Student: The target is a bacterial SCP-2 family sterol carrier protein.

Target sequence: MEAPPLAQIFAEMEKAFQPDAAAGIDAVFQYNISGDSGGDWNITVKDQTCEIKEGQAESPTTTLKVSFEDFVAMLTGEISGMQAWTSGKLKIEGDLMKSQLLERIFVPPDK

Starting minibinder sequence: MSRRERAEAILRMYREADRRPEEMFLRDMEELRRRLRESGDGEDREEIRMAMEKVTAIFLMLKGGVWAYYMFLVRNA

Backbone model:
């Protein structure tokens, strides 16, 4: 079974947004995903709202750079984030502490 | 295989796949903690702390995507 398109992955993440958990958060999380099935996507969290858009944010808070193949491999547990980062497949830049906020603002419905 | 059976199989895969990235993350973090304990007062302590921050940020930026990936598969089973 083929991996889902990035647009669908981000659409599902948007459905998991928890406004009540997002008080005081003002951050832009950028995903630059390379390769034929890749794309640039960003998540803006501000004023307890979530906006997910295709494209490159002007001043992202935190940026993750990785190929689509490696992104999916991490989602399925074939490689770890540390393995991807240390082998040069993945780069993460910006304010790493702000990414900790992601833990509580996107919660799967069956959690 | 019926649609229900396919969906159930995908959900079993999701439960296992959801634990695998987290288990790998926790294992990587424990290794970094071990290195920090062994580093003494050397310069590599700050490199190890930075690595811990990066590994944590990567995992948290992926976490919602694990769920999203499998929910898409379930809905299109």
């Amino acid at each position: 079974m083929e991996a889902p398109p990035l647009a669908q992955i981000f659409a599902e993440m948007e459905k998991a947004f928890q406004p009540d958990a997002a008080a005081g958060i003002d951050a832009v999380f950028q995903y630059n995903i390379s390769g034929d099935s890749g794309g640039d996507w960003n998540i803006t969290v501000k004023d307890q709202t979530c906006e997910i858009k295709e494209g490159q944010a002007e001043s992202p808070t935190t940026t993750l750079k990785v190929s689509f193949e490696d992104f999916v491999a991490m989602l399925t547990g074939e490689i770890s984030g540390m393995q991807a980062w240390t082998s040069g497949k993945l780069k993460i830049e910006g304010d790493l502490m702000k990414s900790q906020l992601l833990e509580r603002i996107f919660v799967p419905p069956d959690k | 295989m019926s649609r229900r059976e396919r969906a159930e199989a995908i959900l079993r895969m999701y439960r296992e796949a959801d634990r695998r990235p987290e288990e790998m993350f926790l294992r990587d973090m424990e290794e970094l903690r071990r290195r920090l304990r062994e580093s003494g007062d050397g310069e590599d302590r700050e490199e190890i702390r930075m690595a811990m921050e990066k590994v944590t940020a990567i995992f948290l930026m992926l976490k919602g995507g694990v769920w999203a990936y499998y929910m898409f598969l379930v809905r299109n089973a």

Tutor: Every structure and outcome here is a computed view of the interface, not a laboratory measurement.

Student: Would the L32K, G64A variant outcompete the starting design for the target?

Tutor: No, it is predicted to lose badly, so the start remains the incumbent. Binder Leu32, on helix 1, rests against target Met82, while Gly64, on helix 2, grazes target Met13. The variant cannot be placed reliably. A charged lysine may suit the greasy methionine poorly, but this trial cannot separate the mutations.

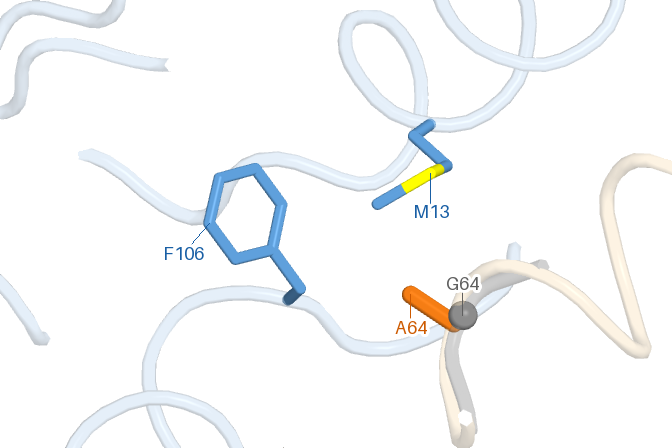
G64A near target Met13 and Phe106, with the old side chain gray, the new one orange and target residues blue. These views use one predicted model apiece and draw its polar contacts as dashes; some don't hold up in repeat predictions, and the text doesn't count them.

Student: What is the net effect of R20F with G64A?

Tutor: Essentially none is predicted, and neither is kept. Binder Ala64 sits closer to target Met13, while Phe20 only brushes target Gly77, where Arg20 rested. Since alanine is tolerated here, L32K probably caused the earlier loss.

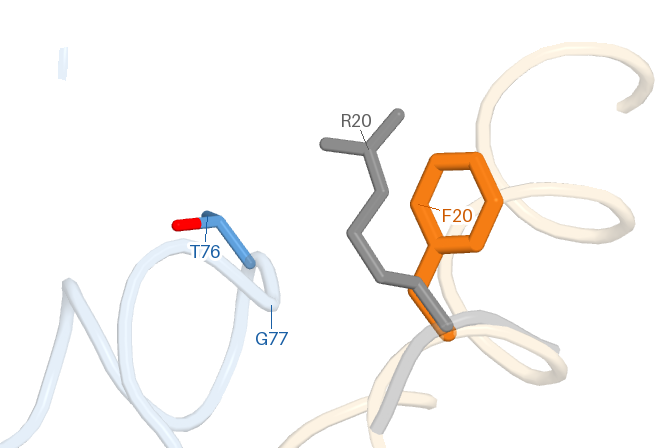
R20F beside target Thr76 and Gly77.

Student: Are R20M, K54V and A68R likely to hurt the interaction?

Tutor: Yes, the predicted loss is large, with no dependable pose. In the incumbent, Lys54 lies along target Trp85, Ile92 and Leu96, and Ala68 fits against target Ile9 and Glu12. Valine may be too short or arginine too bulky, and R20M could also contribute.

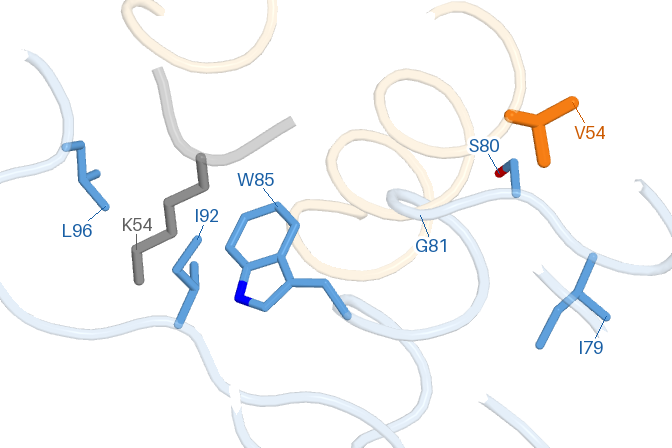
K54V laid onto the earlier pose, near target Trp85, Ile92 and Leu96.

Student: Would R20D with A68R help or hurt?

Tutor: They are predicted to hurt greatly. Again no trustworthy pose emerges, so new contacts are unknown. The shared A68R suggests crowding near target Ile9, although R20D also reverses a charge beside target Gly77.

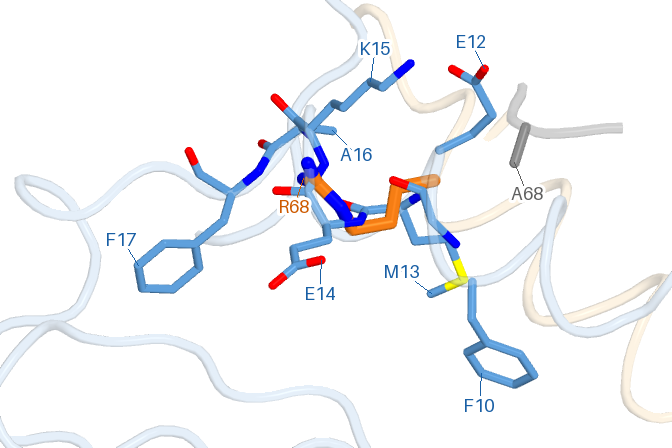
A68R laid onto the earlier pose, near target Glu12, Met13 and Ala16.

Student: Would the F72Y, L73T variant outcompete the incumbent?

Tutor: Plausibly not; they are modelled as evenly matched, so the incumbent stays. Binder Tyr72 keeps phenylalanine's contacts with target Pro4, Pro5 and Gln8, and Thr73 still meets target Met1. This end of helix 2 seems to tolerate added polarity.

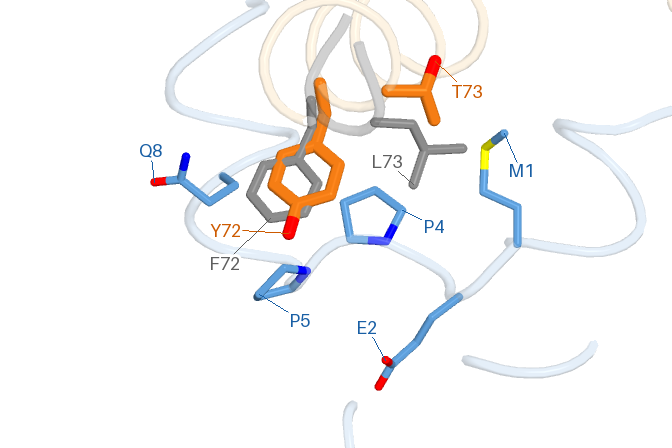
F72Y and L73T beside target Met1, Pro4, Pro5 and Gln8.

Student: What is the net effect of A57S and I58F?

Tutor: A net loss in predicted binding. Binder Ser57 trades alanine's packing against target Leu96 for hydrogen bonds to that residue's backbone and target Ser99. Binder Phe58 retains target Gly81, Trp85, Leu90 and Ile92 and adds Leu64. These added contacts don't explain the loss; perhaps the ring fits awkwardly, or burying the hydroxyl is costly.

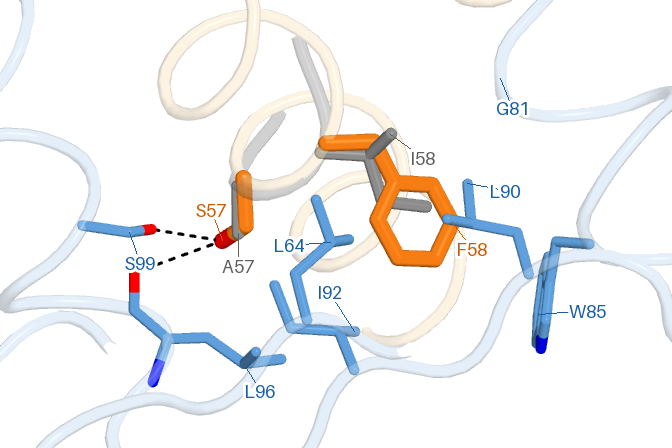
I58F and A57S among target Leu64, Trp85, Ile92, Leu96 and Ser99.

Student: Are D28Y, K54W and I58L likely to hurt?

Tutor: Yes, severely in the prediction, which gives no reliable placement. The mutations remove binder Asp28, which hydrogen-bonds to target Ser80, and reshape two side chains beside target Trp85. The large rings may not fit, but no single mutation can be blamed.

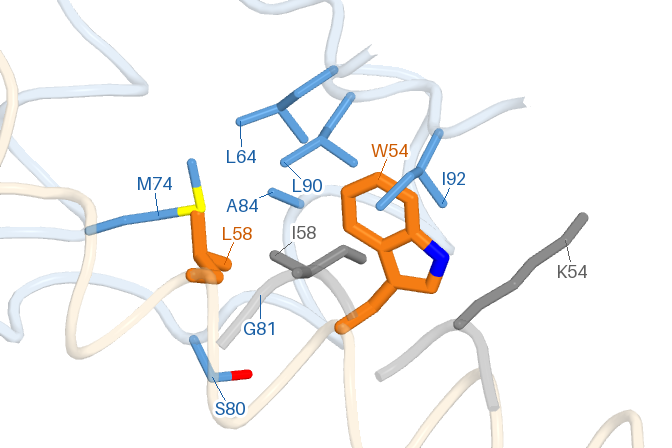
I58L and K54W laid onto the earlier pose, near target Met74, Gly81, Leu90 and Ile92.

Student: Would A68K with L73H help or hurt?

Tutor: They are expected to hurt badly, and the pose is uncertain. Binder position 73, by target Met1, has already accepted threonine, so suspicion falls on another long, positive side chain at 68. Space there may matter more than the opposite charge on target Glu12.

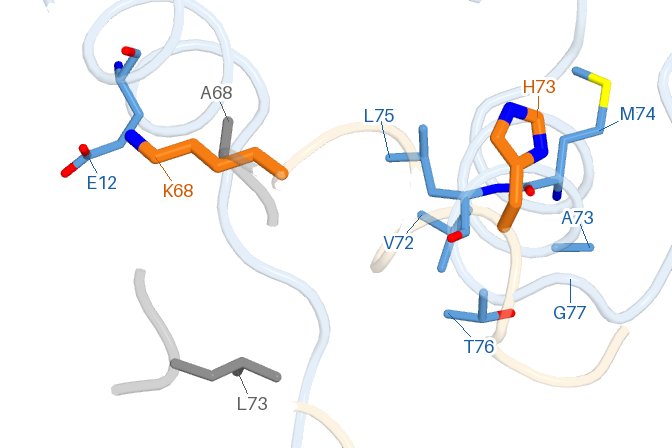
L73H and A68K laid onto the earlier pose, with target Glu12, Val72, Leu75 and Thr76.

Student: Would the V55A, L62V variant outcompete the incumbent?

Tutor: Probably not; predicted binding is about equal, and the start stays. Binder Ala55 only skims target Met82, and Val62 keeps target Phe71 and Met74 but loses Leu75. Modest trimming that stays hydrophobic appears acceptable here.

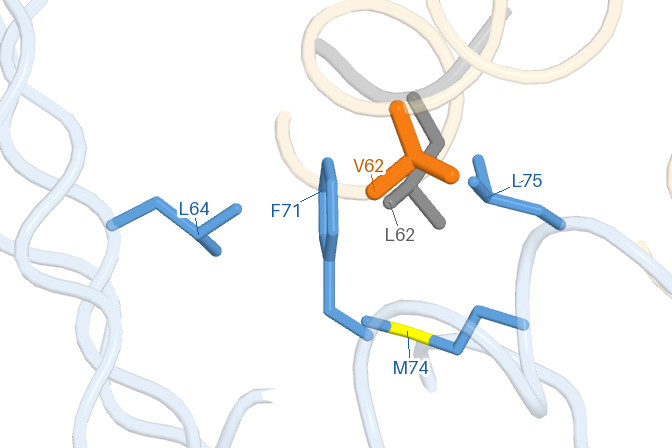
L62V among target Leu64, Phe71, Met74 and Leu75.

Student: What is the net effect of R20K and G65L?

Tutor: A large gain in predicted binding, and this becomes the incumbent. Binder Gly65 hardly reached target Ile9, Met13 and Leu75. Leu65 nestles among target Phe10, Met13, Tyr31, Phe71 and Leu75, while binder Lys20 only brushes target Thr76 and Gly77. Filling a hydrophobic hollow is the likely explanation, though the mutations are not tested separately.

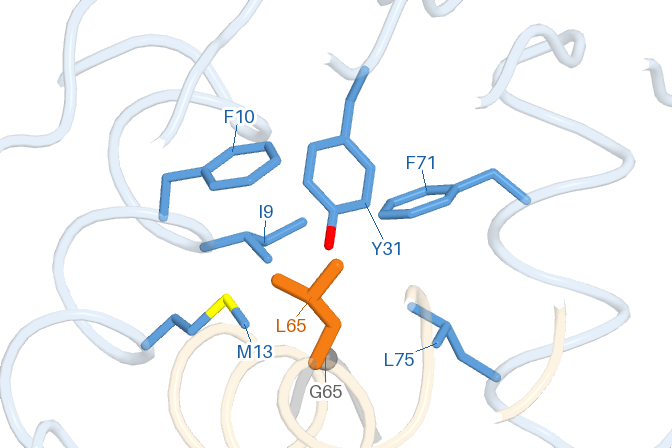
G65L among target Phe10, Met13, Tyr31, Phe71 and Leu75.

Student: Are Y14L and W67Y likely to hurt this new incumbent?

Tutor: Yes, a large loss is predicted. Binder Trp67 spans target Glu12, Ala16, Pro108 and Pro109, whereas tyrosine reaches only the prolines. Binder position 14 also loses its faint touch on target Pro108. Tryptophan's broader ring may be needed to bridge the target's helix and loop.

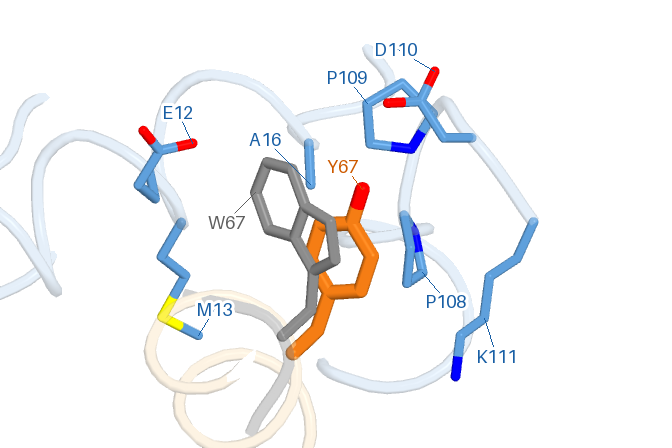
W67Y near target Glu12, Ala16, Pro108 and Pro109.

Student: Would D28E with M61F help or hurt?

Tutor: Neither, really, by the prediction, so they are not adopted. Binder Glu28 preserves the hydrogen bond to target Ser80. Binder Phe61 keeps methionine's neighbours, target Phe29, Tyr31, Thr62, Leu64 and Leu102, and its backbone hydrogen bond to Tyr31. Also reaching target Ile92 and Ser99 brings no evident benefit.

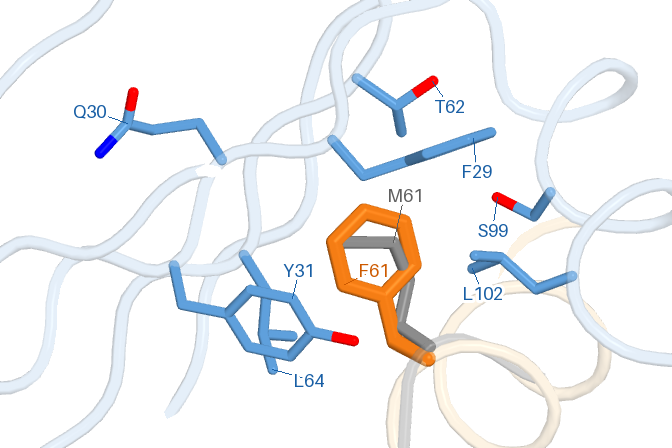
M61F among target Phe29, Tyr31, Thr62, Leu64 and Leu102.

Student: Would the D28R, L60V variant outcompete the incumbent?

Tutor: No, it is predicted to lose. Binder Arg28 still meets target Met82 but lacks the hydrogen bond to Ser80 that both acidic residues made. The shorter binder Val60 keeps target Glu103 and gives up Ser99 and Gln100. Either loss could matter.

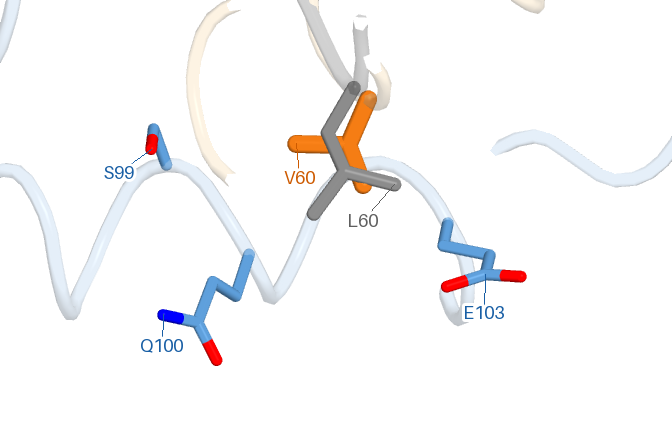
L60V beside target Ser99, Gln100 and Glu103.

Student: What is the net effect of I58L, L65I and R75N?

Tutor: A large loss in modelled binding. Binder Leu58 gains target Met74 but loses Leu64, Trp85 and Ile92. Binder Asn75 replaces a salt bridge to target Glu12 with a hydrogen bond, while Ile65 keeps leucine's partners. The contacts point toward positions 58 and 75, though altered branching at 65 could also cost something.

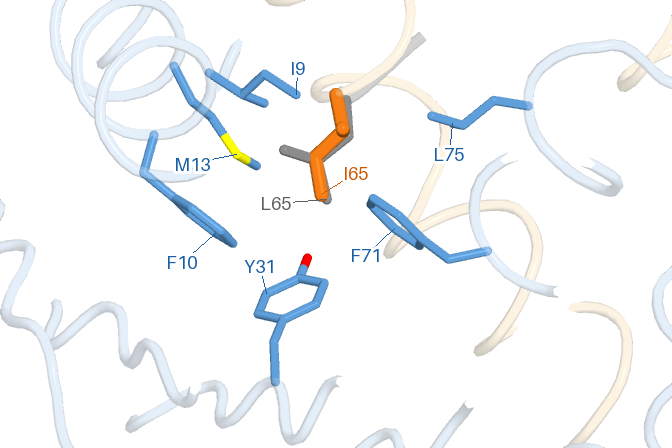
L65I among target Phe10, Met13, Tyr31, Phe71 and Leu75.

Student: Are K63N and F72Q likely to hurt?

Tutor: No, predicted binding stays about the same, and the incumbent remains. Binder Asn63 exchanges lysine's salt bridge with target Glu103 for hydrogen bonds to the target backbone at Leu102, Glu103 and Phe106, which may compensate. Binder Gln72 loses target Pro5 but keeps Gln8 and Ile9.

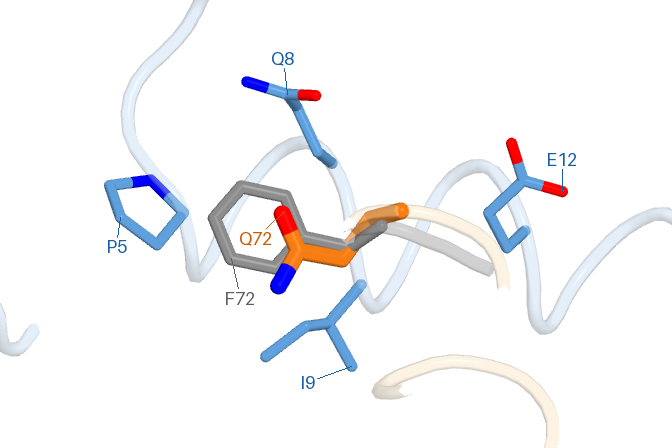
F72Q beside target Pro5, Gln8, Ile9 and Glu12.

Student: Would L62H, K63R and F72Q help or hurt?

Tutor: Hurt, according to the prediction. Binder His62 keeps target Met74 and Leu75 but loses Leu64 and Phe71. Binder Arg63 preserves the salt bridge while approaching the like charge of target Lys111. Gln72, now hydrogen-bonded to target Glu12, was tolerated before, so a polar ring in greasy surroundings or charge repulsion seems likelier to be responsible.

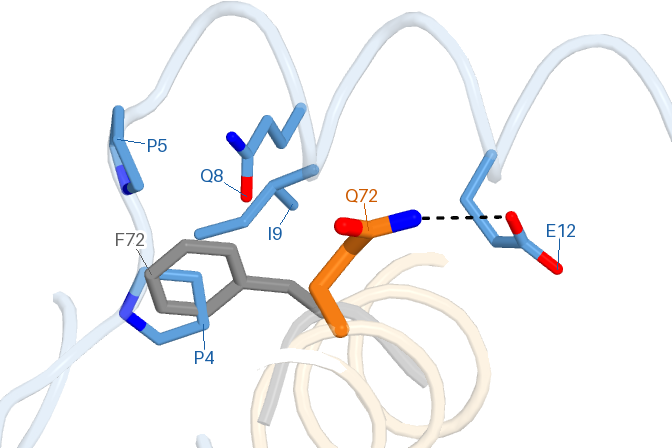
F72Q near target Pro4, Gln8 and Glu12.

Student: Would the L60F, A68R, R75M variant outcompete the incumbent?

Tutor: No, it is predicted to fall far behind. Binder Arg68 hydrogen-bonds to the backbone of target Glu12 but loses alanine's contacts with Ile9 and Met13. Binder Met75 forfeits the salt bridge, and Phe60 loses target Ser99. Every trial with a long residue at 68 has fared badly, which suggests crowding, though other mutations always came along.

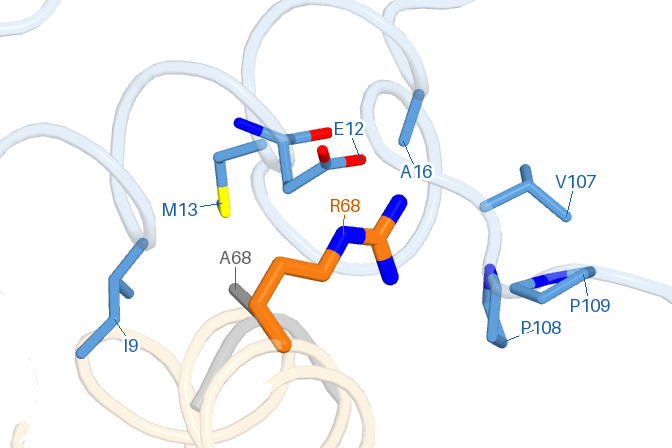
A68R near target Ile9, Glu12, Met13 and Ala16.

Student: What is the net effect of M61Y and Y70F?

Tutor: A large predicted loss. Binder Tyr61 keeps methionine's partners and adds hydrogen bonds to target Gln30 and Thr62, while binder position 70 only grazes target Leu75 either way. These contacts don't explain the result. Since phenylalanine was tolerated at 61, burying the extra hydroxyl may cost more than its bonds repay, but Y70F is not excluded.

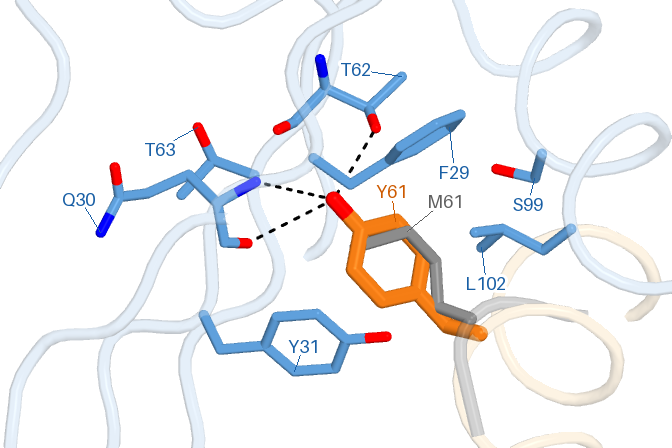
M61Y among target Phe29, Gln30, Tyr31 and Thr62.

Student: Are D18K, P21M and M50E likely to hurt?

Tutor: No, they are actually predicted to help, and all are kept. On binder helix 1, Asp18 had no stable partner, whereas Lys18 forms a salt bridge with target Asp110. Binder Met21 keeps target Leu75 but loses Gly77, and Glu50 gives up a slight touch on target Leu96. The new charge pair is a plausible cause, though it is not isolated.

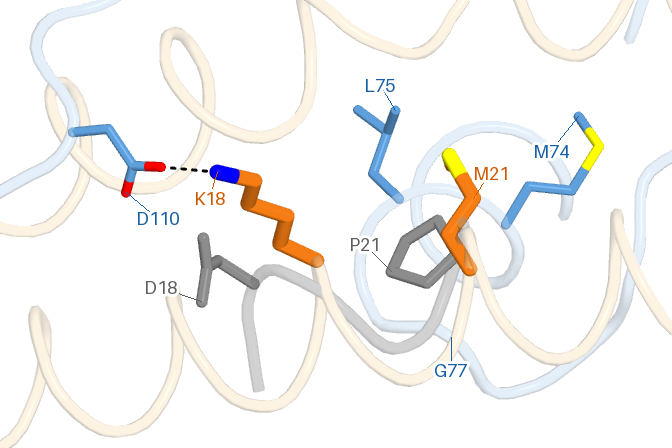
P21M and D18K with target Met74, Leu75, Gly77 and Asp110.

Student: Which design is best overall?

Tutor: The one carrying D18K, R20K, P21M, M50E and G65L. It is predicted to bind far better than the start, with a confidently modelled interface.

Final sequence: MSRRERAEAILRMYREAKRKMEEMFLRDMEELRRRLRESGDGEDREEIREAMEKVTAIFLMLKGLVWAYYMFLVRNA

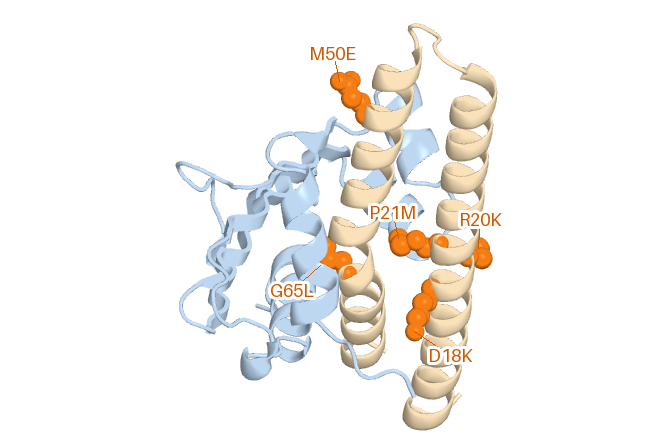
The final complex, with the target pale blue, the binder pale orange and side chains that differ from the start as orange spheres.

Student: What does this target want from a binder?

Tutor: The predictions favor a closely fitted hydrophobic face on binder helix 2. That means leucine at 65, in the hollow by target Phe10, Tyr31 and Phe71, isoleucine at 58 against target Trp85, and methionine or phenylalanine at 61. Around these, they favor leucine at 60, leucine or valine at 62, tryptophan at 67 and a small alanine at 68. On helix 1, Leu32 covers target Met82.

They also favor complementary polar partners around that core: an acidic residue at binder position 28 for target Ser80, lysine at 18 for target Asp110, lysine or asparagine at 63 for target Glu103, and arginine at 75 for target Glu12. Binder positions 55, 72 and 73 look more forgiving.

Because mutations come in groups, each preference is an inference. On that footing, the predictions argue against long, charged residues at binder position 68, lysine at 32, polar rings at 61 or 62, a smaller ring at 67, and reshaping Lys54 or Ile58.